Nanobody variants against an Azospirillum transhydrogenase alpha subunit-like protein

A methionine, following a glutamine, an alanine and a lysine along one strand, was the most distinctive residue of this site. The target was an NAD/NADP transhydrogenase alpha subunit-like protein from Azospirillum, and the binder a nanobody. Every structure and binding outcome here came from computation, and none from experiment.

Target sequence: MKTFILSDDAMGRPSAVLPAPTTTFTIVLSPGQAKMAPVPTGARVVLFSASAPFWARIGETAAVPTADVLDGNGPEANPVARALEGASLIGLAAASACAVSLSFYR

Starting nanobody: QVQLQESGGGLVQAGESLRLSCAASGGTFSNYVMGWFRQAPGKEREFVASITPSGDGQYAMDFVKGRFTISRDNSKNTLYLQMNSLKPEDTAVYYCAAVRSLVLDNGPSGYDYWGQGTQVTVSS

Co-folded model of the target and the binder:
Amino acid sequence: MKTFILSDDAMGRPSAVLPAPTTTFTIVLSPGQAKMAPVPTGARVVLFSASAPFWARIGETAAVPTADVLDGNGPEANPVARALEGASLIGLAAASACAVSLSFYR
Amino acid sequence: QVQLQESGGGLVQAGESLRLSCAASGGTFSNYVMGWFRQAPGKEREFVASITPSGDGQYAMDFVKGRFTISRDNSKNTLYLQMNSLKPEDTAVYYCAAVRSLVLDNGPSGYDYWGQGTQVTVSS
């Protein structure tokens, strides 16, 4: 698992890019399915990429919303990158068939 | 290779509680994601809750959230479902399920081993 830091440029200065991930999980969701993916030991950051729209929650179960969620605990639609803050699981859900790639950094 | 046997079902009145148990044998229980499913007459088997091998993480469906609690005791090779505030619509056969995995699945296809089921009947 690589550290979540920017790659250096040719002058040894931080660039605008991350190194390619080496610790990647793929979670396959059928329509309306929900799963929780494990967080590997030592991971501090997760990057998301998916083949279709999905909903996520760090450390909690996720579901496809069917009504307004105004209590502040709604799932995120299509998050890109999140700090894990010690969470051991990531909740994922999708209304349609979806493969979610999870890339982990230290 | 793991064998599962549910117990603790029965007839109860609405608002009462039951605790289901699932005894596991024939494998290393602590390597398995465990889940509870239920099947009412004329319906498909429905996901209730699941728990990670260590017990650190758990997932339950919204229709039971706050009423049912999944737990496990790896020293006794036993899975539990504590069912509180039971309603007539909770009447079903409850099944214990297992898979050698780290991913919690809400679908029956995600589980390889099944118990025989225990009947829970909630009268009004």
């Amino acid at each position: 698992m690589k550290t979540f830091i920017l790659s250096d440029d040719a002058m040894g200065r931080p660039s605008a890019v991350l190194p390619a991930p080496t610790t990647t999980f793929t979670i396959v969701l059928s329509p309306g399915q929900a799963k929780m993916a494990p967080v590997p030991t030592g991971a501090r950051v997760v990057l998301f990429s998916a083949s279709a729209p999905f909903w996520a929650r760090i450390g909690e179960t996720a579901a496809v919303p069917t009504a307004d969620v105004l209590d502040g605990n709604g799932p995120e639609a299509n998050p890109v990158a999140r700090a894990l803050e010690g969470a051991s699981l990531i909740g994922l859900a999708a209304a349609s068939a979806c493969a979610v790639s999870l890339s982990f950094y230290r | 290779q793991v064998q599962l046997q549910e117990s603790g079902g029965g007839l109860v009145q609405a608002g009462e509680s039951l605790r289901l148990s699932c005894a596991a044998s024939g494998g290393t229980f602590s390597n398995y994601v465990m889940g509870w499913f239920r099947q009412a007459p004329g319906k498909e088997r429905e996901f209730v809750a699941s728990i990670t091998p260590s017990g650190d993480g758990q997932y339950a469906m919204d229709f039971v959230k706050g009423r049912f609690t999944i737990s496990r005791d790896n020293s006794k090779n036993t899975l539990y479902l504590q069912m509180n505030s039971l309603k007539p619509e909770d009447t079903a056969v409850y099944y214990c399920a297992a898979v050698r995995s780290l991913v919690l699945d809400n679908g029956p296809s995600g589980y390889d081993y099944w118990g025989q089921g225990t009947q829970v009947t909630v009268s009004s």

Numbering was sequential along each chain, with no antibody scheme applied. In the starting model, the nanobody's CDR3 ran along the target strand from Gln33 to Met36, with CDR2 alongside. Each variant was made from the best design so far, the baseline, and compared with it.

The first variant combined Thr52Leu in CDR2 with Asn106Trp in CDR3. Thr52 had grazed the target's Leu89, while Asn106 had rested on Ala34 and shared a backbone hydrogen bond with it. Predicted binding weakened relative to the baseline. No reliable pose emerged. Tryptophan may have been too bulky so near the strand, but the two mutations could not be separated.

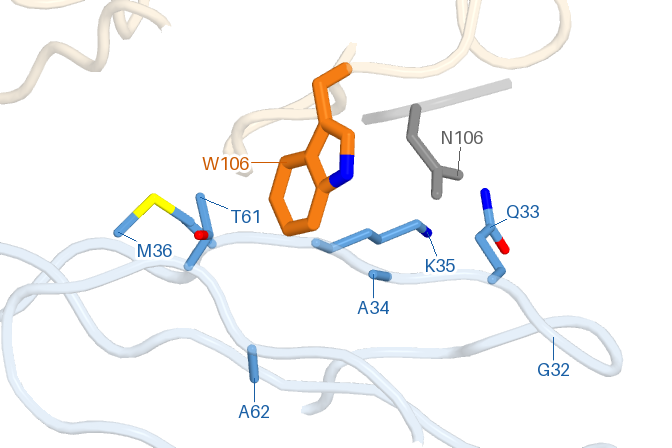
Asn106Trp by the target's Gly32 to Met36, with the old side chain gray, the new one orange and target residues blue. Only one of the repeated predictions is pictured each time, with dashes for its possible hydrogen bonds; some don't hold up in repeat predictions, and the text doesn't count them.

Leu102Tyr changed a CDR3 residue in light contact with the target's Pro38. This variant's engagement with the target likely faded. The model found no dependable placement, and so faint a starting contact did little to explain why.

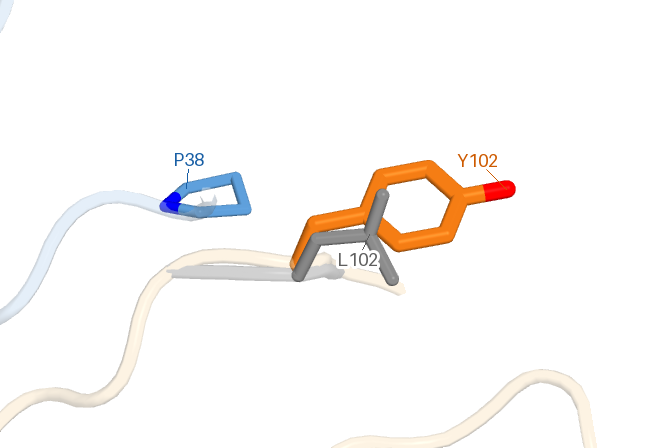
Leu102Tyr beside the target's Pro38.

Gly107Tyr added a side chain at a CDR3 position with no lasting target contact. The variant was predicted to bind better and became the baseline. Tyr107 hydrogen-bonded to the backbone of the target's Pro31 and lay against Gly32 and Gln33, probably helping by extending the interface toward the loop before the strand.

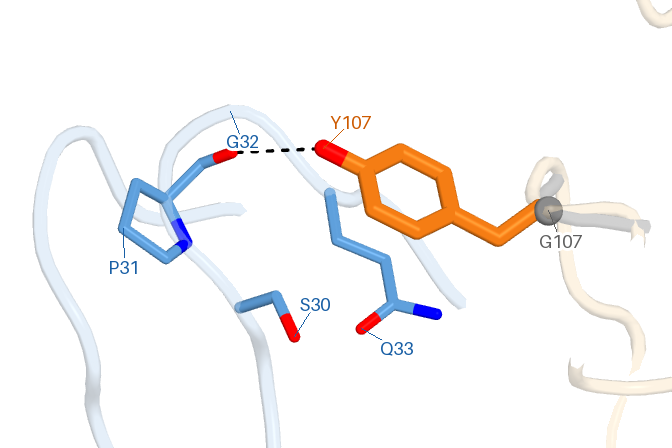
Gly107Tyr with the target's Ser30, Pro31, Gly32 and Gln33.

Asn106Gly was paired with Asp105Lys in CDR3. Asp105 had hydrogen-bonded to the target's Gln33 and leaned on Lys35. In this baseline, Asn106 had bonded to the backbone of Ala34 through its side chain as well as its own backbone. The pair was predicted to strongly disfavor complex formation. No credible pose remained. Placing a positive charge beside Lys35 and removing the asparagine's amide were both plausible causes.

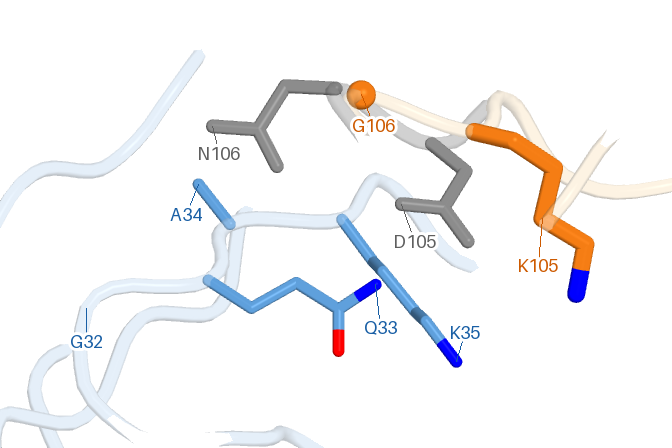
Asp105Lys and Asn106Gly overlaid on the baseline's pose, near the target's Gly32 to Lys35.

Tyr59Thr shrank a CDR2 residue that had covered the target's Ala34, Met36 and Thr61. The predicted binding call was essentially unchanged, so the baseline stood. Thr59 kept Met36, gave up Ala34 and formed a hydrogen bond with Thr61, which perhaps offset the lost ring.

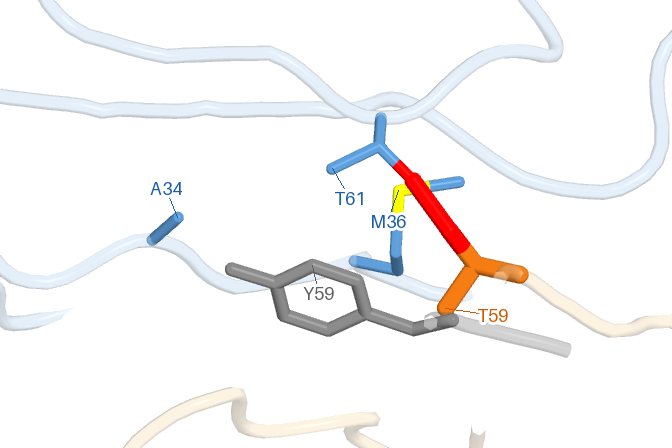
Tyr59Thr with the target's Ala34, Met36 and Thr61.

Leu102Gly and Asp105Ala trimmed CDR3 together. Leu102 had by then sat against the target's Pro38, and Asp105 had held Gln33 and Lys35. Engagement with the target likely faded sharply. The nanobody had no settled position in the model. Losing a nonpolar contact, a hydrogen bond or both could have been responsible.

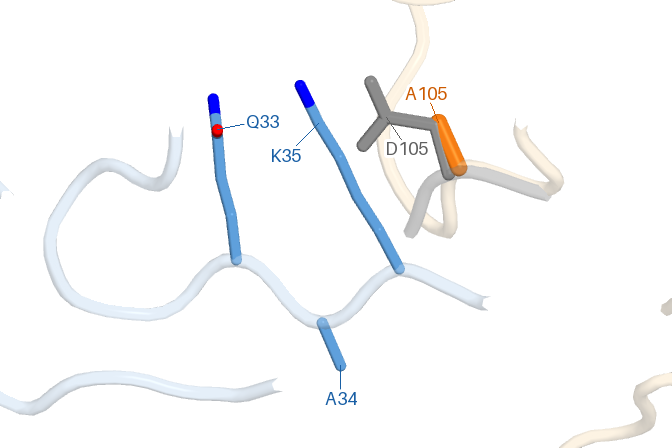
Asp105Ala near the target's Gln33, Ala34 and Lys35.

Asn106Ala changed only the residue hydrogen-bonded to the backbone of the target's Ala34. The variant was dropped, with much worse predicted binding. It yielded no trustworthy pose. Alanine can still bond through its backbone, so the result suggested that the asparagine side chain itself mattered.

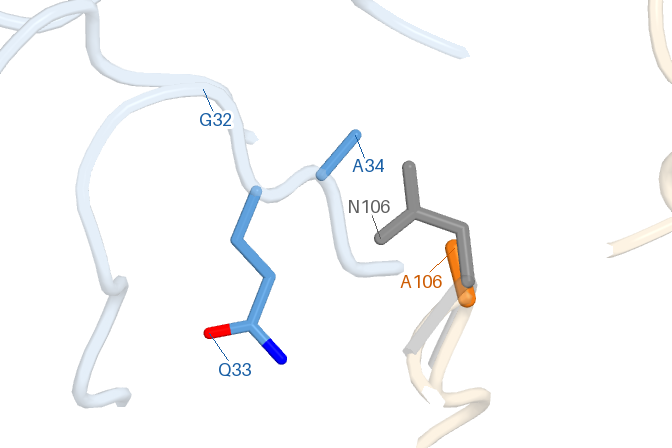
Asn106Ala overlaid on the baseline's pose, by the target's Gly32, Gln33 and Ala34.

Tyr59Thr returned alongside Val99Thr in CDR3. Tyr59 had touched the target's Ala34, Met36 and Thr61, whereas Val99 had made no consistent contact. Together they likely favored complex formation, and both entered the baseline. Thr59 again met Met36 and hydrogen-bonded to Thr61, while Thr99 stayed clear of the target. Since Tyr59Thr alone had been neutral, the gain pointed to Val99Thr, at least in this combination, though the contacts did not explain it.

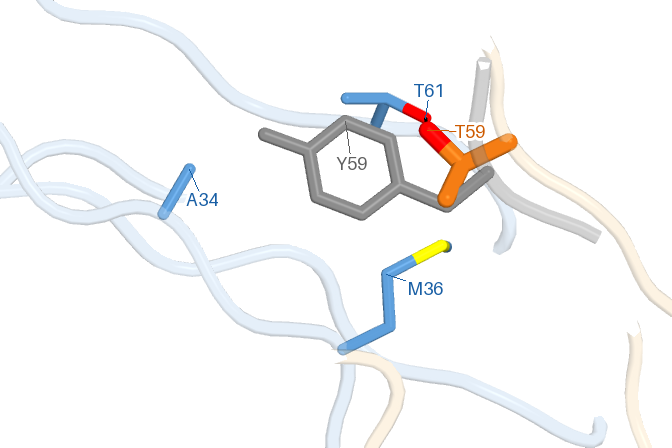
Tyr59Thr among the target's Ala34, Met36 and Thr61.

Gly57Leu enlarged a CDR2 residue that had only brushed the target's Leu89. Computed binding weakened greatly relative to the baseline. Leu57 reached Ser88 and Leu89, but the nanobody's Thr52 lost its contact with Leu89 and its Thr59 lost Met36. The added bulk seemed to have pushed CDR2 out of place.

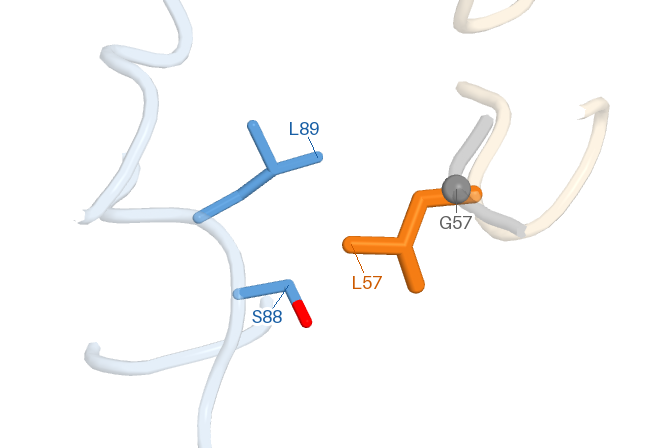
Gly57Leu next to the target's Ser88 and Leu89.

Asn106Gly, this time alone, removed the side chain that had bonded to the backbone of the target's Ala34. Predicted engagement fell steeply. No convincing pose was found. As with alanine, the missing amide was the likely reason, and this mutation could have sufficed to explain the earlier result with Asp105Lys.

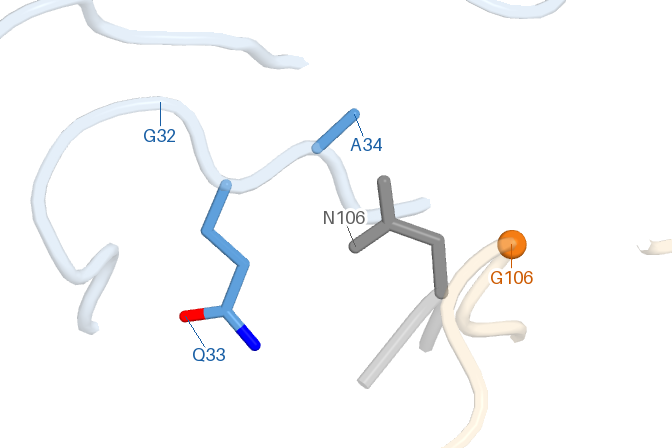
Asn106Gly beside the target's Gly32, Gln33 and Ala34.

Asp56Ser in CDR2 came with Asp105Trp. Asp56 had skimmed the target's Ser88, and Asp105 had bonded to Gln33 while lying against Lys35. This variant was expected to bind far worse and was set aside. Its placement was uncertain. Tryptophan was plausibly a poor substitute for a small acid between polar partners, but Asp56Ser may have contributed.

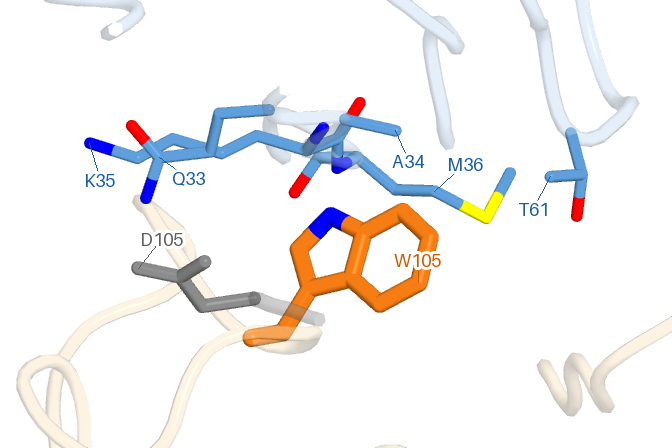
Asp105Trp overlaid on the baseline's pose, near the target's Gln33 to Met36 and Thr61.

Thr59Met replaced the threonine that had touched the target's Met36 and hydrogen-bonded to Thr61. The mutation was predicted to strongly favor complex formation and was carried forward. Met59 gave up the hydrogen bond but lay across Ala34, Lys35, Met36 and Thr61. Its flexible, nonpolar chain probably fitted this surface better than a short threonine or a rigid tyrosine ring.

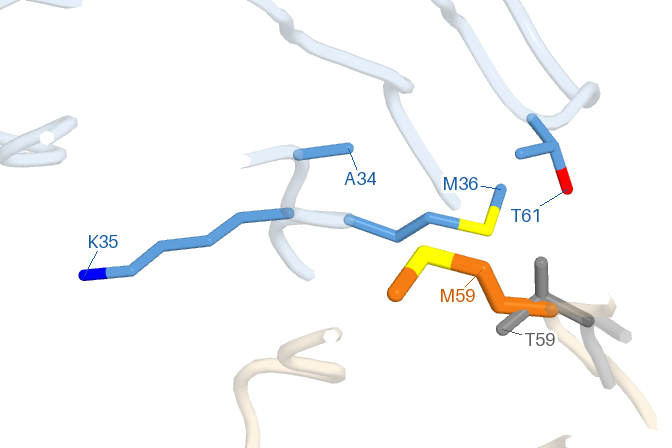
Thr59Met with the target's Ala34, Lys35, Met36 and Thr61.

Met59Asn put an amide where methionine had spanned the target's Ala34 to Met36 and Thr61. The predicted binding call was far weaker than the baseline's. Asn59 kept Met36 and hydrogen-bonded to Thr61, but no longer reached Ala34 or Lys35. As with threonine, that bond appeared to be worth less than broad nonpolar coverage.

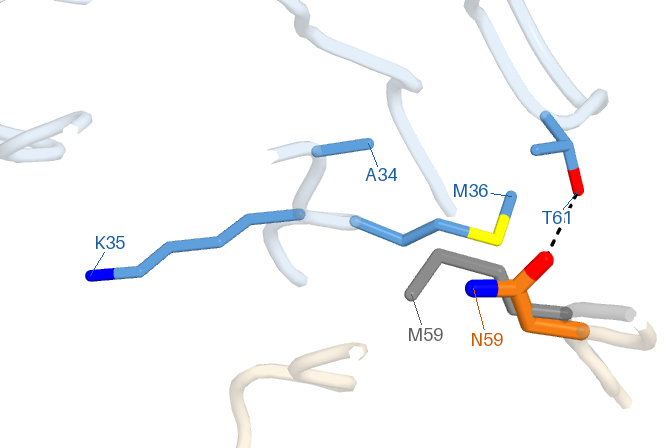
Met59Asn facing the target's Ala34, Lys35, Met36 and Thr61.

Val103Phe and Tyr107Ile both altered CDR3. Val103 had rested on the target's Lys35, while Tyr107 had touched Ser30 and Gln33 and bonded to the backbone of Pro31. Engagement likely dropped a long way. Phe103 met Ile27, Ala37 and Pro38 in place of Lys35, Ile107 retained only Gln33, and the nanobody's Met59 also lost Lys35. Either the uncovering of that lysine or the missing Pro31 bond could have done the damage.

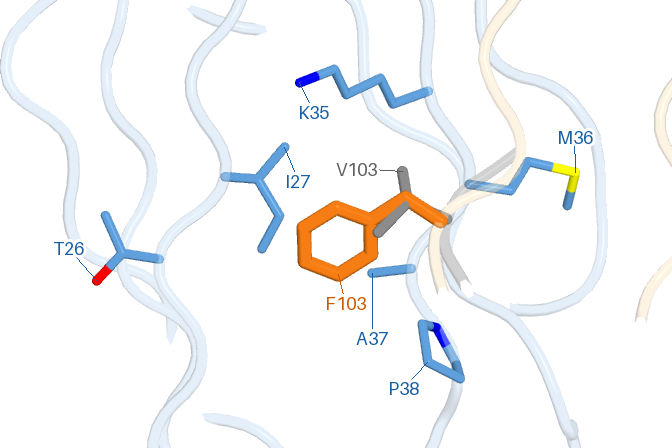
Val103Phe near the target's Ile27, Lys35, Ala37 and Pro38.

Tyr107Arg exchanged the ring that had contacted the target's Ser30, Pro31 and Gln33 for a long, charged chain. The prediction showed no real gain or loss, and tyrosine stayed. Arg107 lost Ser30 but preserved the Gln33 contact and the hydrogen bond to Pro31's backbone. Reach and a hydrogen-bond donor seemed to count for more than aromaticity.

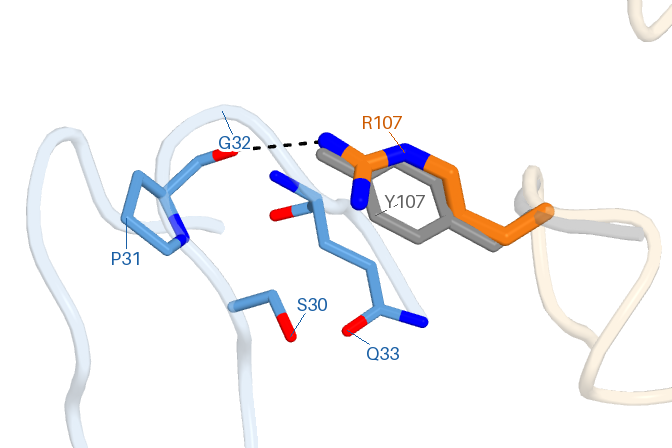
Tyr107Arg with the target's Ser30, Pro31, Gly32 and Gln33.

Leu104Val and Asn106Leu changed the CDR3 residues that had paired, backbone to backbone, with the target's Met36 and Ala34, respectively, and packed against them. The combination likely disfavored complex formation heavily. No stable placement was predicted. Leucine is close to asparagine in size but lacks its amide, consistent with the other losses at 106. The effect of Leu104Val alone remained unknown.

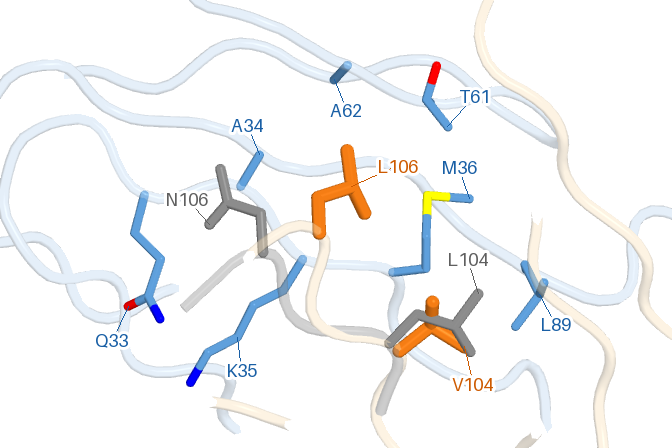
Leu104Val and Asn106Leu along the target's Gln33 to Met36, with Thr61 and Leu89 also drawn.

The best design was the Thr59Met variant, which differed from the start by Tyr59Met, Val99Thr and Gly107Tyr. It had a confidently modelled interface and far better predicted binding than the starting nanobody.

Final nanobody: QVQLQESGGGLVQAGESLRLSCAASGGTFSNYVMGWFRQAPGKEREFVASITPSGDGQMAMDFVKGRFTISRDNSKNTLYLQMNSLKPEDTAVYYCAATRSLVLDNYPSGYDYWGQGTQVTVSS

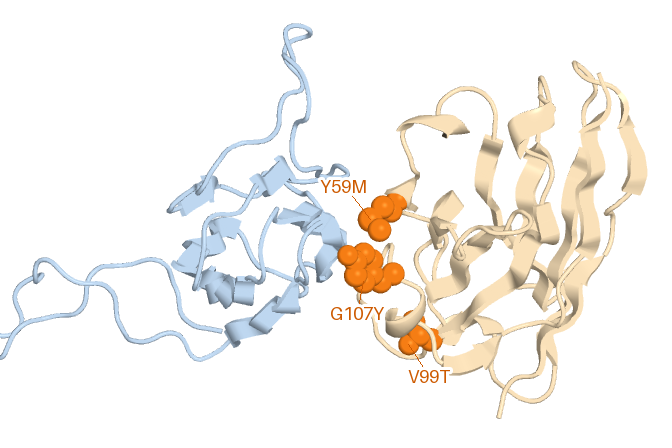
The whole final complex, with the target pale blue, the nanobody pale orange and side chains that differ from the start as orange spheres.

Overall, the predictions favored a CDR3 paired with the target strand, with the nanobody's Leu104 bonded to Met36 and its Asn106 to Ala34. Asparagine was the clearest requirement, as every variant that replaced it fared worse. Binder position 59 did best with a flexible, nonpolar methionine across the target's Ala34 to Met36 and Thr61. Position 107 suited a long donor, tyrosine or arginine, able to reach the backbone of the target's Pro31. Threonine at 99 appeared to help without touching the target.

The predictions also supported keeping the nanobody's Asp105 by the target's Gln33 and Lys35, Val103 on Lys35, Leu104 on Met36 and Thr52 on Leu89, although these were only ever changed alongside other positions. The changes to avoid were a bulky leucine at binder position 57, tyrosine in place of the leucine at 102, a short polar residue in place of methionine at 59, and any loss of the amide at 106.